# Nanobody variants against a Flavonifractor HTH domain-containing protein

The target is an HTH domain-containing protein from Flavonifractor.

Target sequence: MRDDKLLDYLKSSCHGRENRKSGRELARTLGINVKDLQKLVKRLRKKKNPIASDQYGYYYAATAAELCDSMDFLQGMADGLMEDIRSMRGCLDGYSERDGAANG

Starting nanobody, numbered sequentially along the chain: QVQLQESGGGLVQAGGSLRLSCAASGSISSFARVGWYRQAPGKLRELVAAINHDGFLYYADSVKGRFTISRDNAKNTVYLQMNSLKAEDTAVYYCNASSRERSRRNEYWGQGTQVTVSS

Predicted complex (target, then binder):
Amino acid sequence: MRDDKLLDYLKSSCHGRENRKSGRELARTLGINVKDLQKLVKRLRKKKNPIASDQYGYYYAATAAELCDSMDFLQGMADGLMEDIRSMRGCLDGYSERDGAANG
Amino acid sequence: QVQLQESGGGLVQAGGSLRLSCAASGSISSFARVGWYRQAPGKLRELVAAINHDGFLYYADSVKGRFTISRDNAKNTVYLQMNSLKAEDTAVYYCNASSRERSRRNEYWGQGTQVTVSS
């Protein structure tokens, strides 16, 4: 399975934050494109593998602290998306034309 | 900037208890995670306990059942209740907090408080 190959590589060659590798390097090593790599990482995380990441790459977390740091990084990205959504909600008042919605 | 200040460390006999406090200069409810690390001489700093913004708790296996992390958002304070202390718990304990900002992750550390457990 392709995700098993990625998991084995991360465990053997990217164990710990100091051994992180970029998505482009990992994709090149495994002979896949970056979009496929991202899907594999997502599947591995759903299977409860401690695949950590930051702005520089991916690694297999060596400690709870490393995994928590990666969770904090992902939380920051999620919070940013929620801020964008809240800002977009603020724009809805500019589309104020009411159109028969009450008789549905 | 958020500042963190630990207190409550000291010398205690094995089997005893201490409660560490970490006072924050800003709102702790705005952090993604608050927690406690420890570092013994010649050893790497390790995460001991943490509480995420959604209430998820982490404890290192070496302290489960003996240590309890809690927070009081109204007082902007994080606590570590340490019971049944052992010699191997001797370390400098650090309070740590992570911000929730998307593009710049700010991490804040206290200066540390010494815990010494005598046999």

All structures and binding outcomes here are computed predictions, with no experimental measurement behind them.

## Step 1: R33V

Binder Arg33, in CDR1, lies against target Cys68 and Asp72 and forms salt bridges with Asp69 and Asp72. The binder with R33V is predicted to be a far weaker hit than the starting design, which remains the current lead. The variant cannot be placed reliably on the target. Short, uncharged valine probably cannot replace a side chain that pairs with two carboxylates at once.

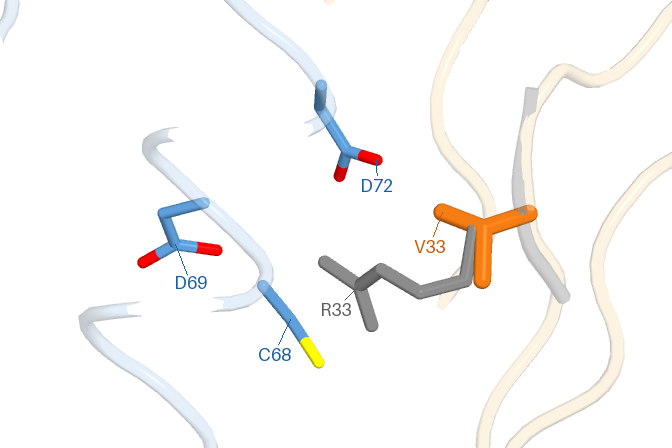
R33V laid onto the earlier pose near target Cys68, Asp69 and Asp72, with the old side chain gray, the new one orange and target residues blue. Here and below, any dashes link polar atoms that lie close in one sampled model; the text goes by what most predictions agree on, which may be fewer bonds.

## Step 2: E107H

Binder Glu107, in CDR3, holds its negative charge close to target Asp69. In the computational screen, E107H is predicted to strengthen binding, and it is carried forward. His107 hydrogen-bonds to Asp69, although binder Arg102 loses a salt bridge with target Asp84. Relief of charge repulsion is a likely reason for the gain.

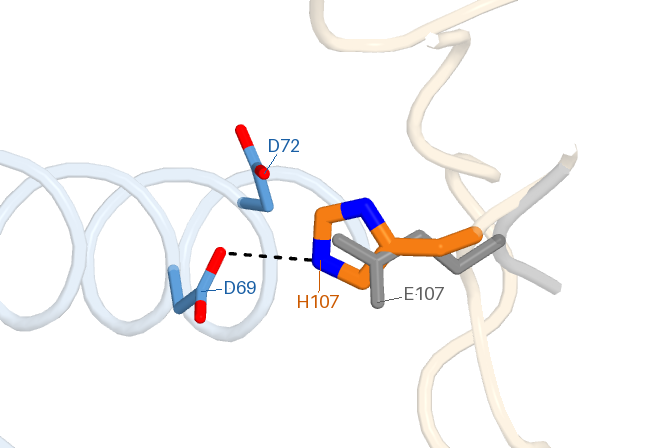
E107H beside target Asp69 and Asp72.

## Step 3: S98I

Binder Ser98, in CDR3, rests against target Asp72 and hydrogen-bonds to it. With S98I, the modelled complex seems far more loosely bound, and the change is dropped. No dependable binding geometry emerges. Isoleucine lacks the hydroxyl and probably crowds the aspartate with a branched hydrocarbon.

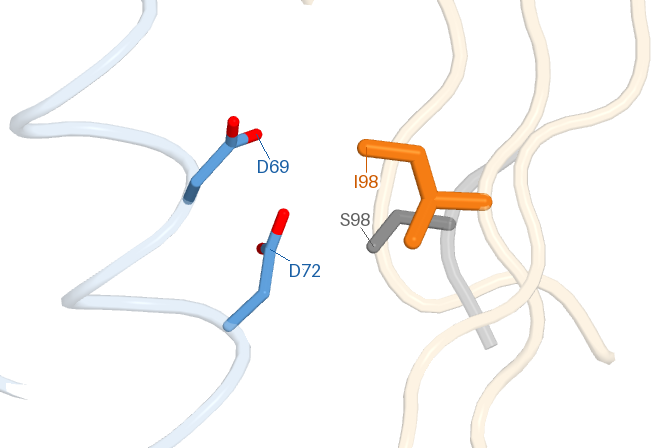
S98I beside target Asp69 and Asp72.

## Step 4: H107M

Binder His107 makes a hydrogen bond to target Asp69. H107M is likely a wash for predicted binding, so histidine stays. Met107 only grazes Asp69. Since methionine does about as well without the hydrogen bond, the gain in step 2 probably came mostly from removing the negative charge.

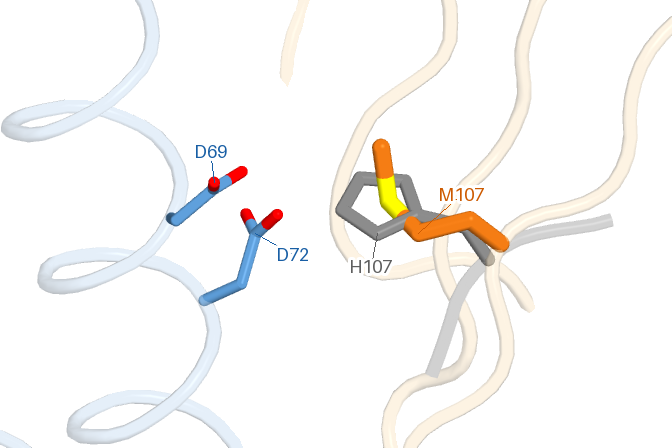
H107M beside target Asp69 and Asp72.

## Step 5: R100L

Binder Arg100, in CDR3, lies against target Asp79 and forms a salt bridge with it. The binder with R100L is predicted to be a far weaker hit than the current lead and is not kept. Its position on the target becomes uncertain. In this design, leucine apparently gains nothing that makes up for the lost ion pair.

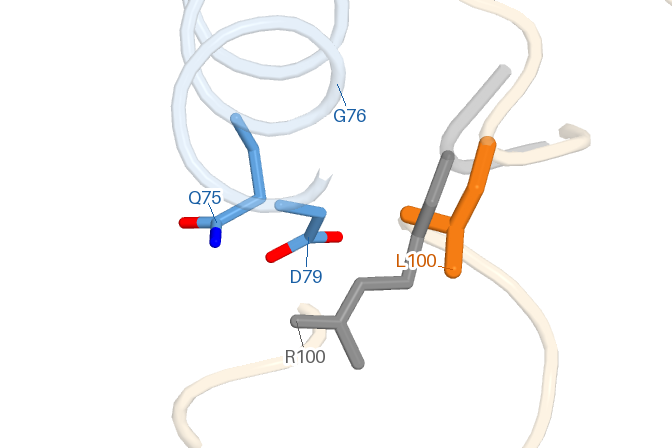
R100L near target Gln75, Gly76 and Asp79.

## Step 6: Y58T+S98Y+R100F

Binder Tyr58, in CDR2, contacts target Ala64, while Ser98 hydrogen-bonds to Asp72 and Arg100 pairs with Asp79. Y58T+S98Y+R100F is predicted to weaken binding severely, leaving the current lead in place. The model yields no trustworthy arrangement of the complex. The loss cannot be assigned to one change, though replacements at 98 and 100 have each been costly alone.

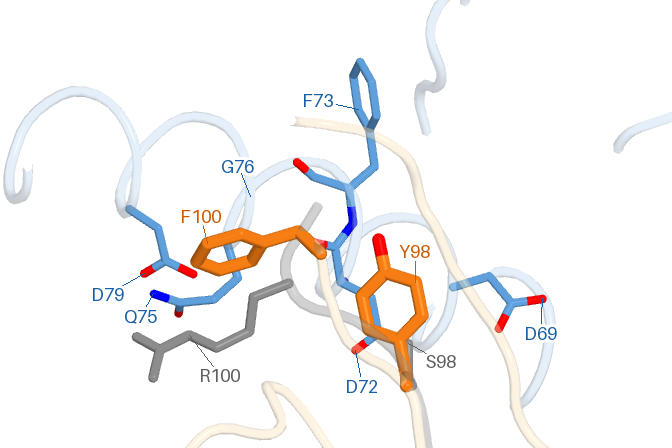
S98Y and R100F laid onto the earlier pose near target Asp69, Asp72, Phe73 and Asp79.

## Step 7: N52F

Binder Asn52, in CDR2, makes only slight contact with target Met71. With N52F, the modelled complex seems more tightly bound, and this variant becomes the current lead. Phe52 settles against Cys68 and Met71, and binder Arg105 picks up contact with target Phe73. The aromatic ring plausibly covers a nonpolar, sulfur-containing patch of helix that the smaller, polar asparagine leaves largely unused.

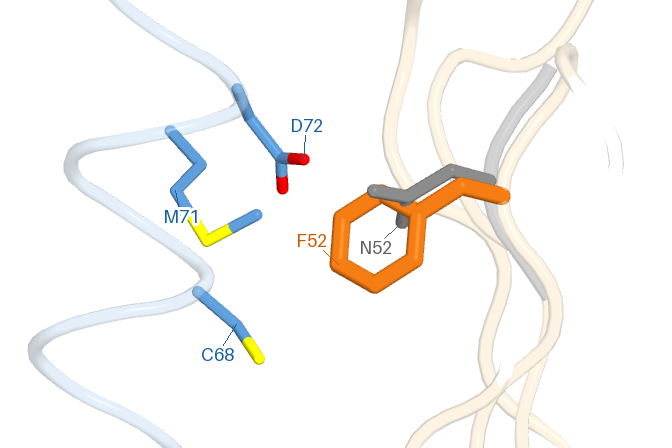
N52F beside target Cys68, Met71 and Asp72.

## Step 8: S30G+Y58F+R100L

Binder Ser30, in CDR1, has no persistent target contact, Tyr58 meets target Ala64, and Arg100 pairs with Asp79. S30G+Y58F+R100L is likely a setback for predicted binding and is discarded. Gly30 also lacks steady contact, Phe58 keeps the contact with Ala64, and Leu100 merely brushes Asp72, Phe73 and Gly76. The lost salt bridge is the most evident cost, but this step does not isolate it.

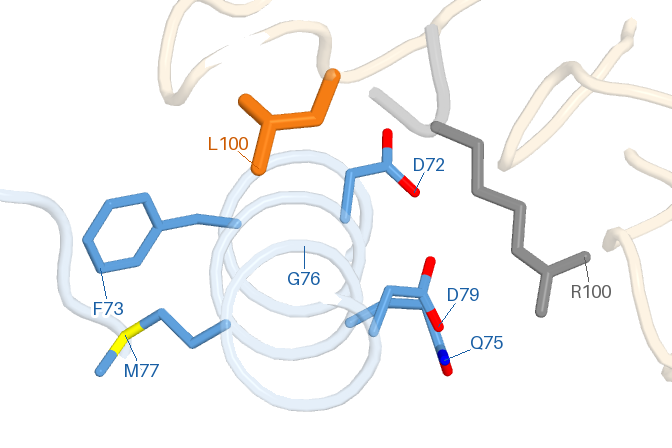
R100L near target Asp72, Phe73, Gly76 and Asp79.

## Step 9: S103L

Binder Ser103, in CDR3, makes no lasting contact with the target. The binder with S103L is predicted to be a hit comparable to the current lead, so serine is retained. Leu103 just reaches Gln55 in a target loop, probably burying too little surface to matter.

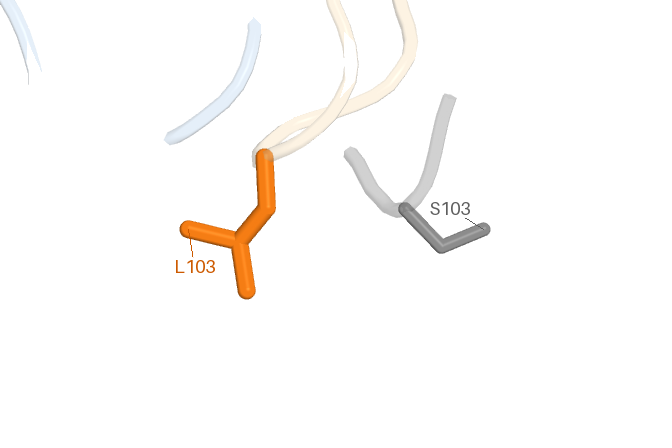
S103L with the old binder laid onto the new pose, and no target residue close enough to be drawn.

## Step 10: R105L

Binder Arg105, in CDR3, lies against target Phe73. R105L is predicted to leave binding essentially unchanged and is not adopted at this step. Leu105 sits against Asp69 and Asp72. Meanwhile, binder Arg100 gives up its salt bridge with Asp79 and lies across Phe73, Gly76 and Met77. The new packing and the lost ion pair may roughly cancel.

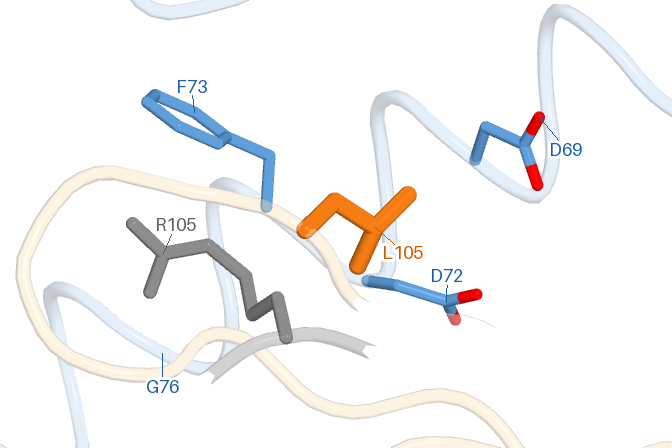
R105L near target Asp69, Asp72, Phe73 and Gly76.

## Step 11: A32L

Binder Ala32, in CDR1, contacts target Asp72. With A32L, the modelled complex seems about as tightly bound as before, and the current lead stands. Leu32 keeps that contact and extends to Gln75. The larger side chain fits, but covering more of these polar residues apparently adds little by itself.

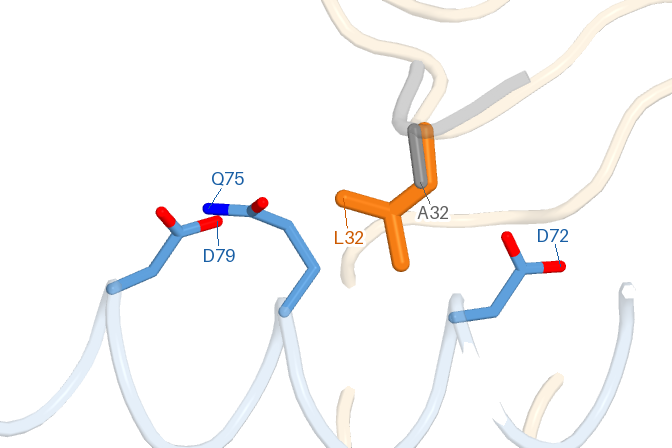
A32L near target Asp72, Gln75 and Asp79.

## Step 12: H53K+R102G+R105T

Binder His53, in CDR2, contacts target Gln75. In CDR3, Arg102 lies on Gly80 and pairs with Glu83, and Arg105 meets Phe73. H53K+R102G+R105T is likely a setback for predicted binding and is rejected. Lys53 gains a salt bridge with Asp79, and binder Arg100 adds contact with Gly76. However, Gly102 has no steady contact, and Thr105 only skims Asp72 and Phe73. The CDR3 losses may outweigh the new ion pair, although the individual effects are unresolved.

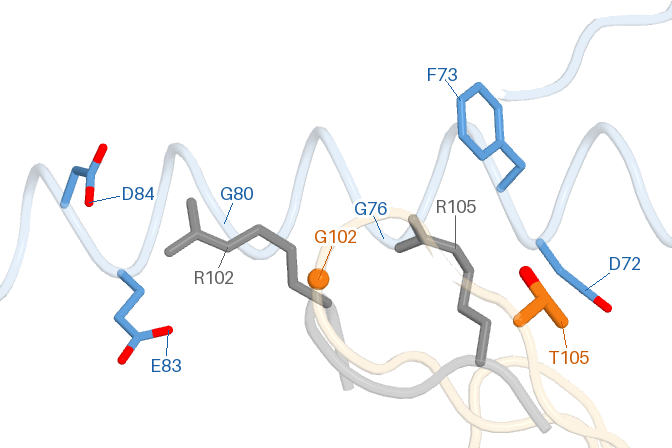
R102G and R105T near target Asp72, Phe73, Gly80 and Glu83.

## Step 13: R100L

Binder Arg100 still pairs with target Asp79 in the current lead, which now includes Phe52. The binder with R100L is predicted to be a weaker hit, and the change is set aside. Leu100 makes only marginal contact with Gly76. Binder Ser103 gains a backbone hydrogen bond to Gln55, while binder Arg105 leaves Phe73 for Asp69 and approaches the like charge of target Arg17. Leucine again seems to lose the salt bridge without finding a snug site, though the complex keeps a defined pose, perhaps steadied by Phe52.

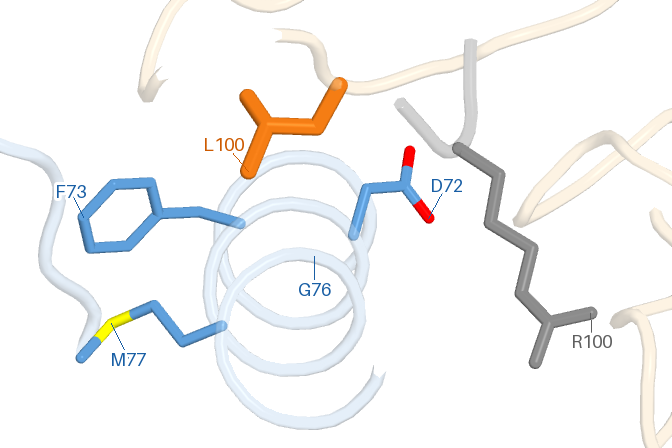
R100L near target Asp72, Phe73, Gly76 and Met77, with the old binder laid onto the new pose.

## Step 14: R33Y+S98Y+R100G

Binder Arg33 contacts target Cys68 and bridges Asp69 and Asp72, Ser98 hydrogen-bonds to Asp72, and Arg100 pairs with Asp79. R33Y+S98Y+R100G is predicted to weaken binding drastically and is not carried forward. The binder has no credible placement. Replacing the partners of three aspartates probably strips away the main polar anchoring, though each change's share is unknown.

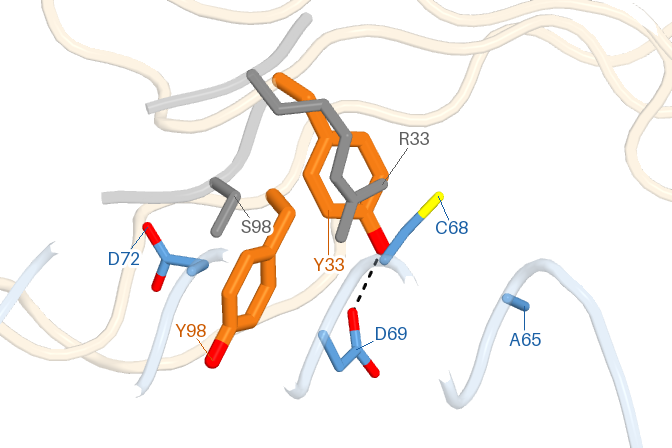
R33Y and S98Y near target Ala65, Cys68, Asp69 and Asp72.

## Step 15: A32L+R100L+R105L

Binder Ala32 contacts target Asp72, Arg100 pairs with Asp79, and Arg105 lies against Phe73. With A32L+R100L+R105L, the modelled complex seems more tightly bound, and all three changes enter the current lead. Leu32 covers Asp72, Gln75 and Gly76, Leu100 lies across Phe73, Gly76 and Met77, and Leu105 meets Asp69 and Asp72.

Made singly in the same design, two of these changes are neutral and R100L is unfavorable, so the predicted gain belongs to the combination. Step 10 suggests an explanation: with leucine at 105, residue 100 moves onto this same nonpolar patch, which should suit leucine better than arginine. Whether Leu32 is needed remains untested.

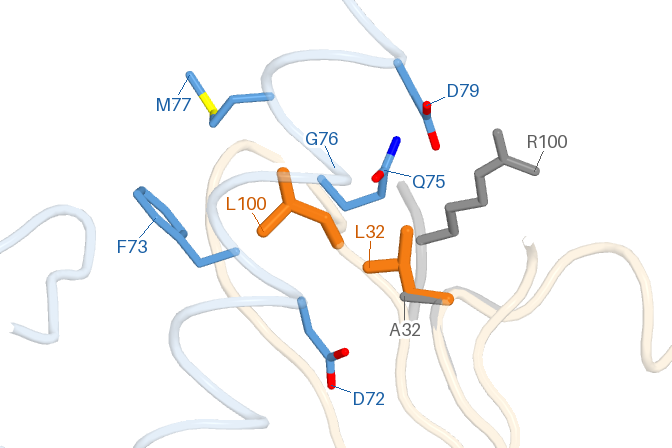
R100L and A32L near target Phe73, Gln75, Gly76 and Met77, with the old binder laid onto the new pose.

## Step 16: H53R+R104T+N106V

In the current lead, binder His53 and the CDR3 residue Asn106 lack steady target contacts, and Arg104, also in CDR3, grazes target Gln55. H53R+R104T+N106V is likely an improvement in predicted binding and is carried forward. Arg53 forms a salt bridge with Asp79, Thr104 still only grazes Gln55, and Val106 has no steady contact. Giving Asp79 a new partner after the loss of Arg100 is a plausible explanation, but indirect effects of the two CDR3 changes cannot be excluded.

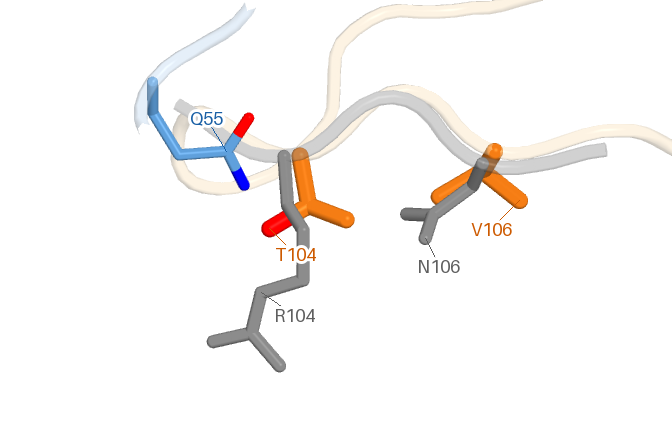
R104T and N106V near target Gln55.

## Step 17: L32V+R33S+L105I

Binder Leu32 covers target Asp72, Gln75 and Gly76, Arg33 contacts Cys68 and bridges Asp69 and Asp72, and Leu105 rests on those two aspartates. The binder with L32V+R33S+L105I is predicted to be a far weaker hit than the current lead and is discarded. Val32 no longer reaches Gly76, Ser33 offers only a hydrogen bond to Asp72, and Ile105 shifts to Asp72 and Phe73. Binder Arg53 adds packing against Gln75 and Asp79, and binder Phe56 against Met71. Loss of the two Arg33 salt bridges is the likeliest cause, consistent with step 1, though it is not isolated here.

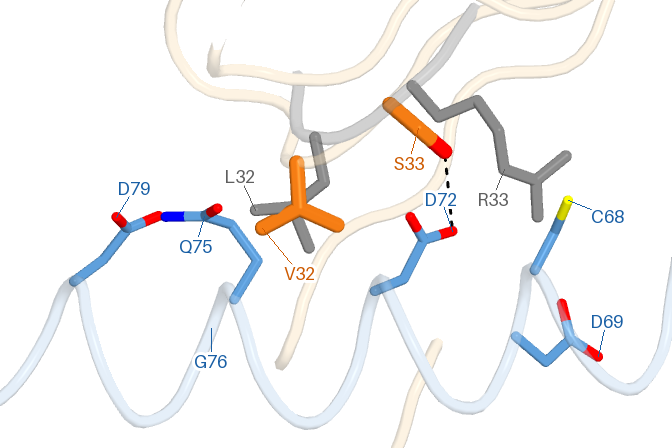
L32V and R33S near target Cys68, Asp69, Asp72 and Gly76.

## Final design

The best design overall comes from step 16 and carries A32L+N52F+H53R+R100L+R104T+R105L+N106V+E107H. It is predicted to bind far better than the starting nanobody, with a confidently modelled interface.

Final sequence: QVQLQESGGGLVQAGGSLRLSCAASGSISSFLRVGWYRQAPGKLRELVAAIFRDGFLYYADSVKGRFTISRDNAKNTVYLQMNSLKAEDTAVYYCNASSLERSTLVHYWGQGTQVTVSS

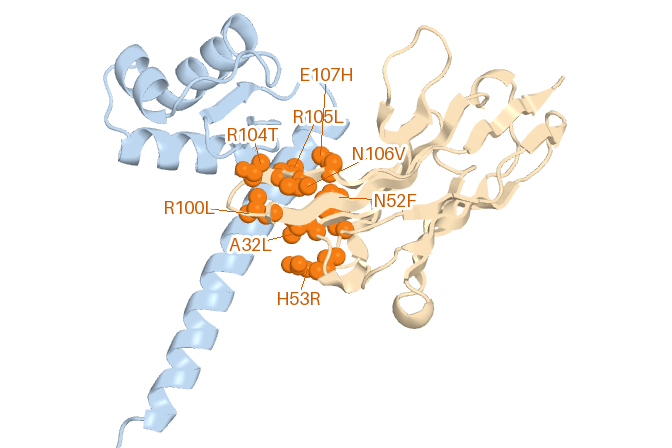
The whole final complex, with the target pale blue, the binder pale orange and side chains that differ from the start shown as orange spheres.

## What the predictions favor against this target

The predictions favor a binder that follows the target's helical surface from Ala64 to Asp79 and gives its aspartates suitable partners. At the center, Asp69 and Asp72 call for a long, positive side chain at binder position 33 and a small hydrogen-bonding one at 98. Every variant that replaces Arg33 or Ser98 is predicted to fare far worse. At 107, neutral histidine or methionine is preferable to glutamate. Target Asp79 is paired with Arg53 in the final design and with Arg100 at the start.

The nonpolar patches favor hydrophobic side chains. Binder Phe52 covers Cys68 and Met71, while framework Leu47 meets Ala65 and Cys68, and Tyr58 meets Ala64. Leu100 suits Phe73, Gly76 and Met77, but is favored only in the company of Leu32 and Leu105.

The things to avoid are negative charge near Asp69, loss of Arg33, bulk at 98, and removal of the Arg100 salt bridge without compensating packing. Extra hydrophobic bulk at the edge of the interface, as at position 103, brings no predicted benefit by itself.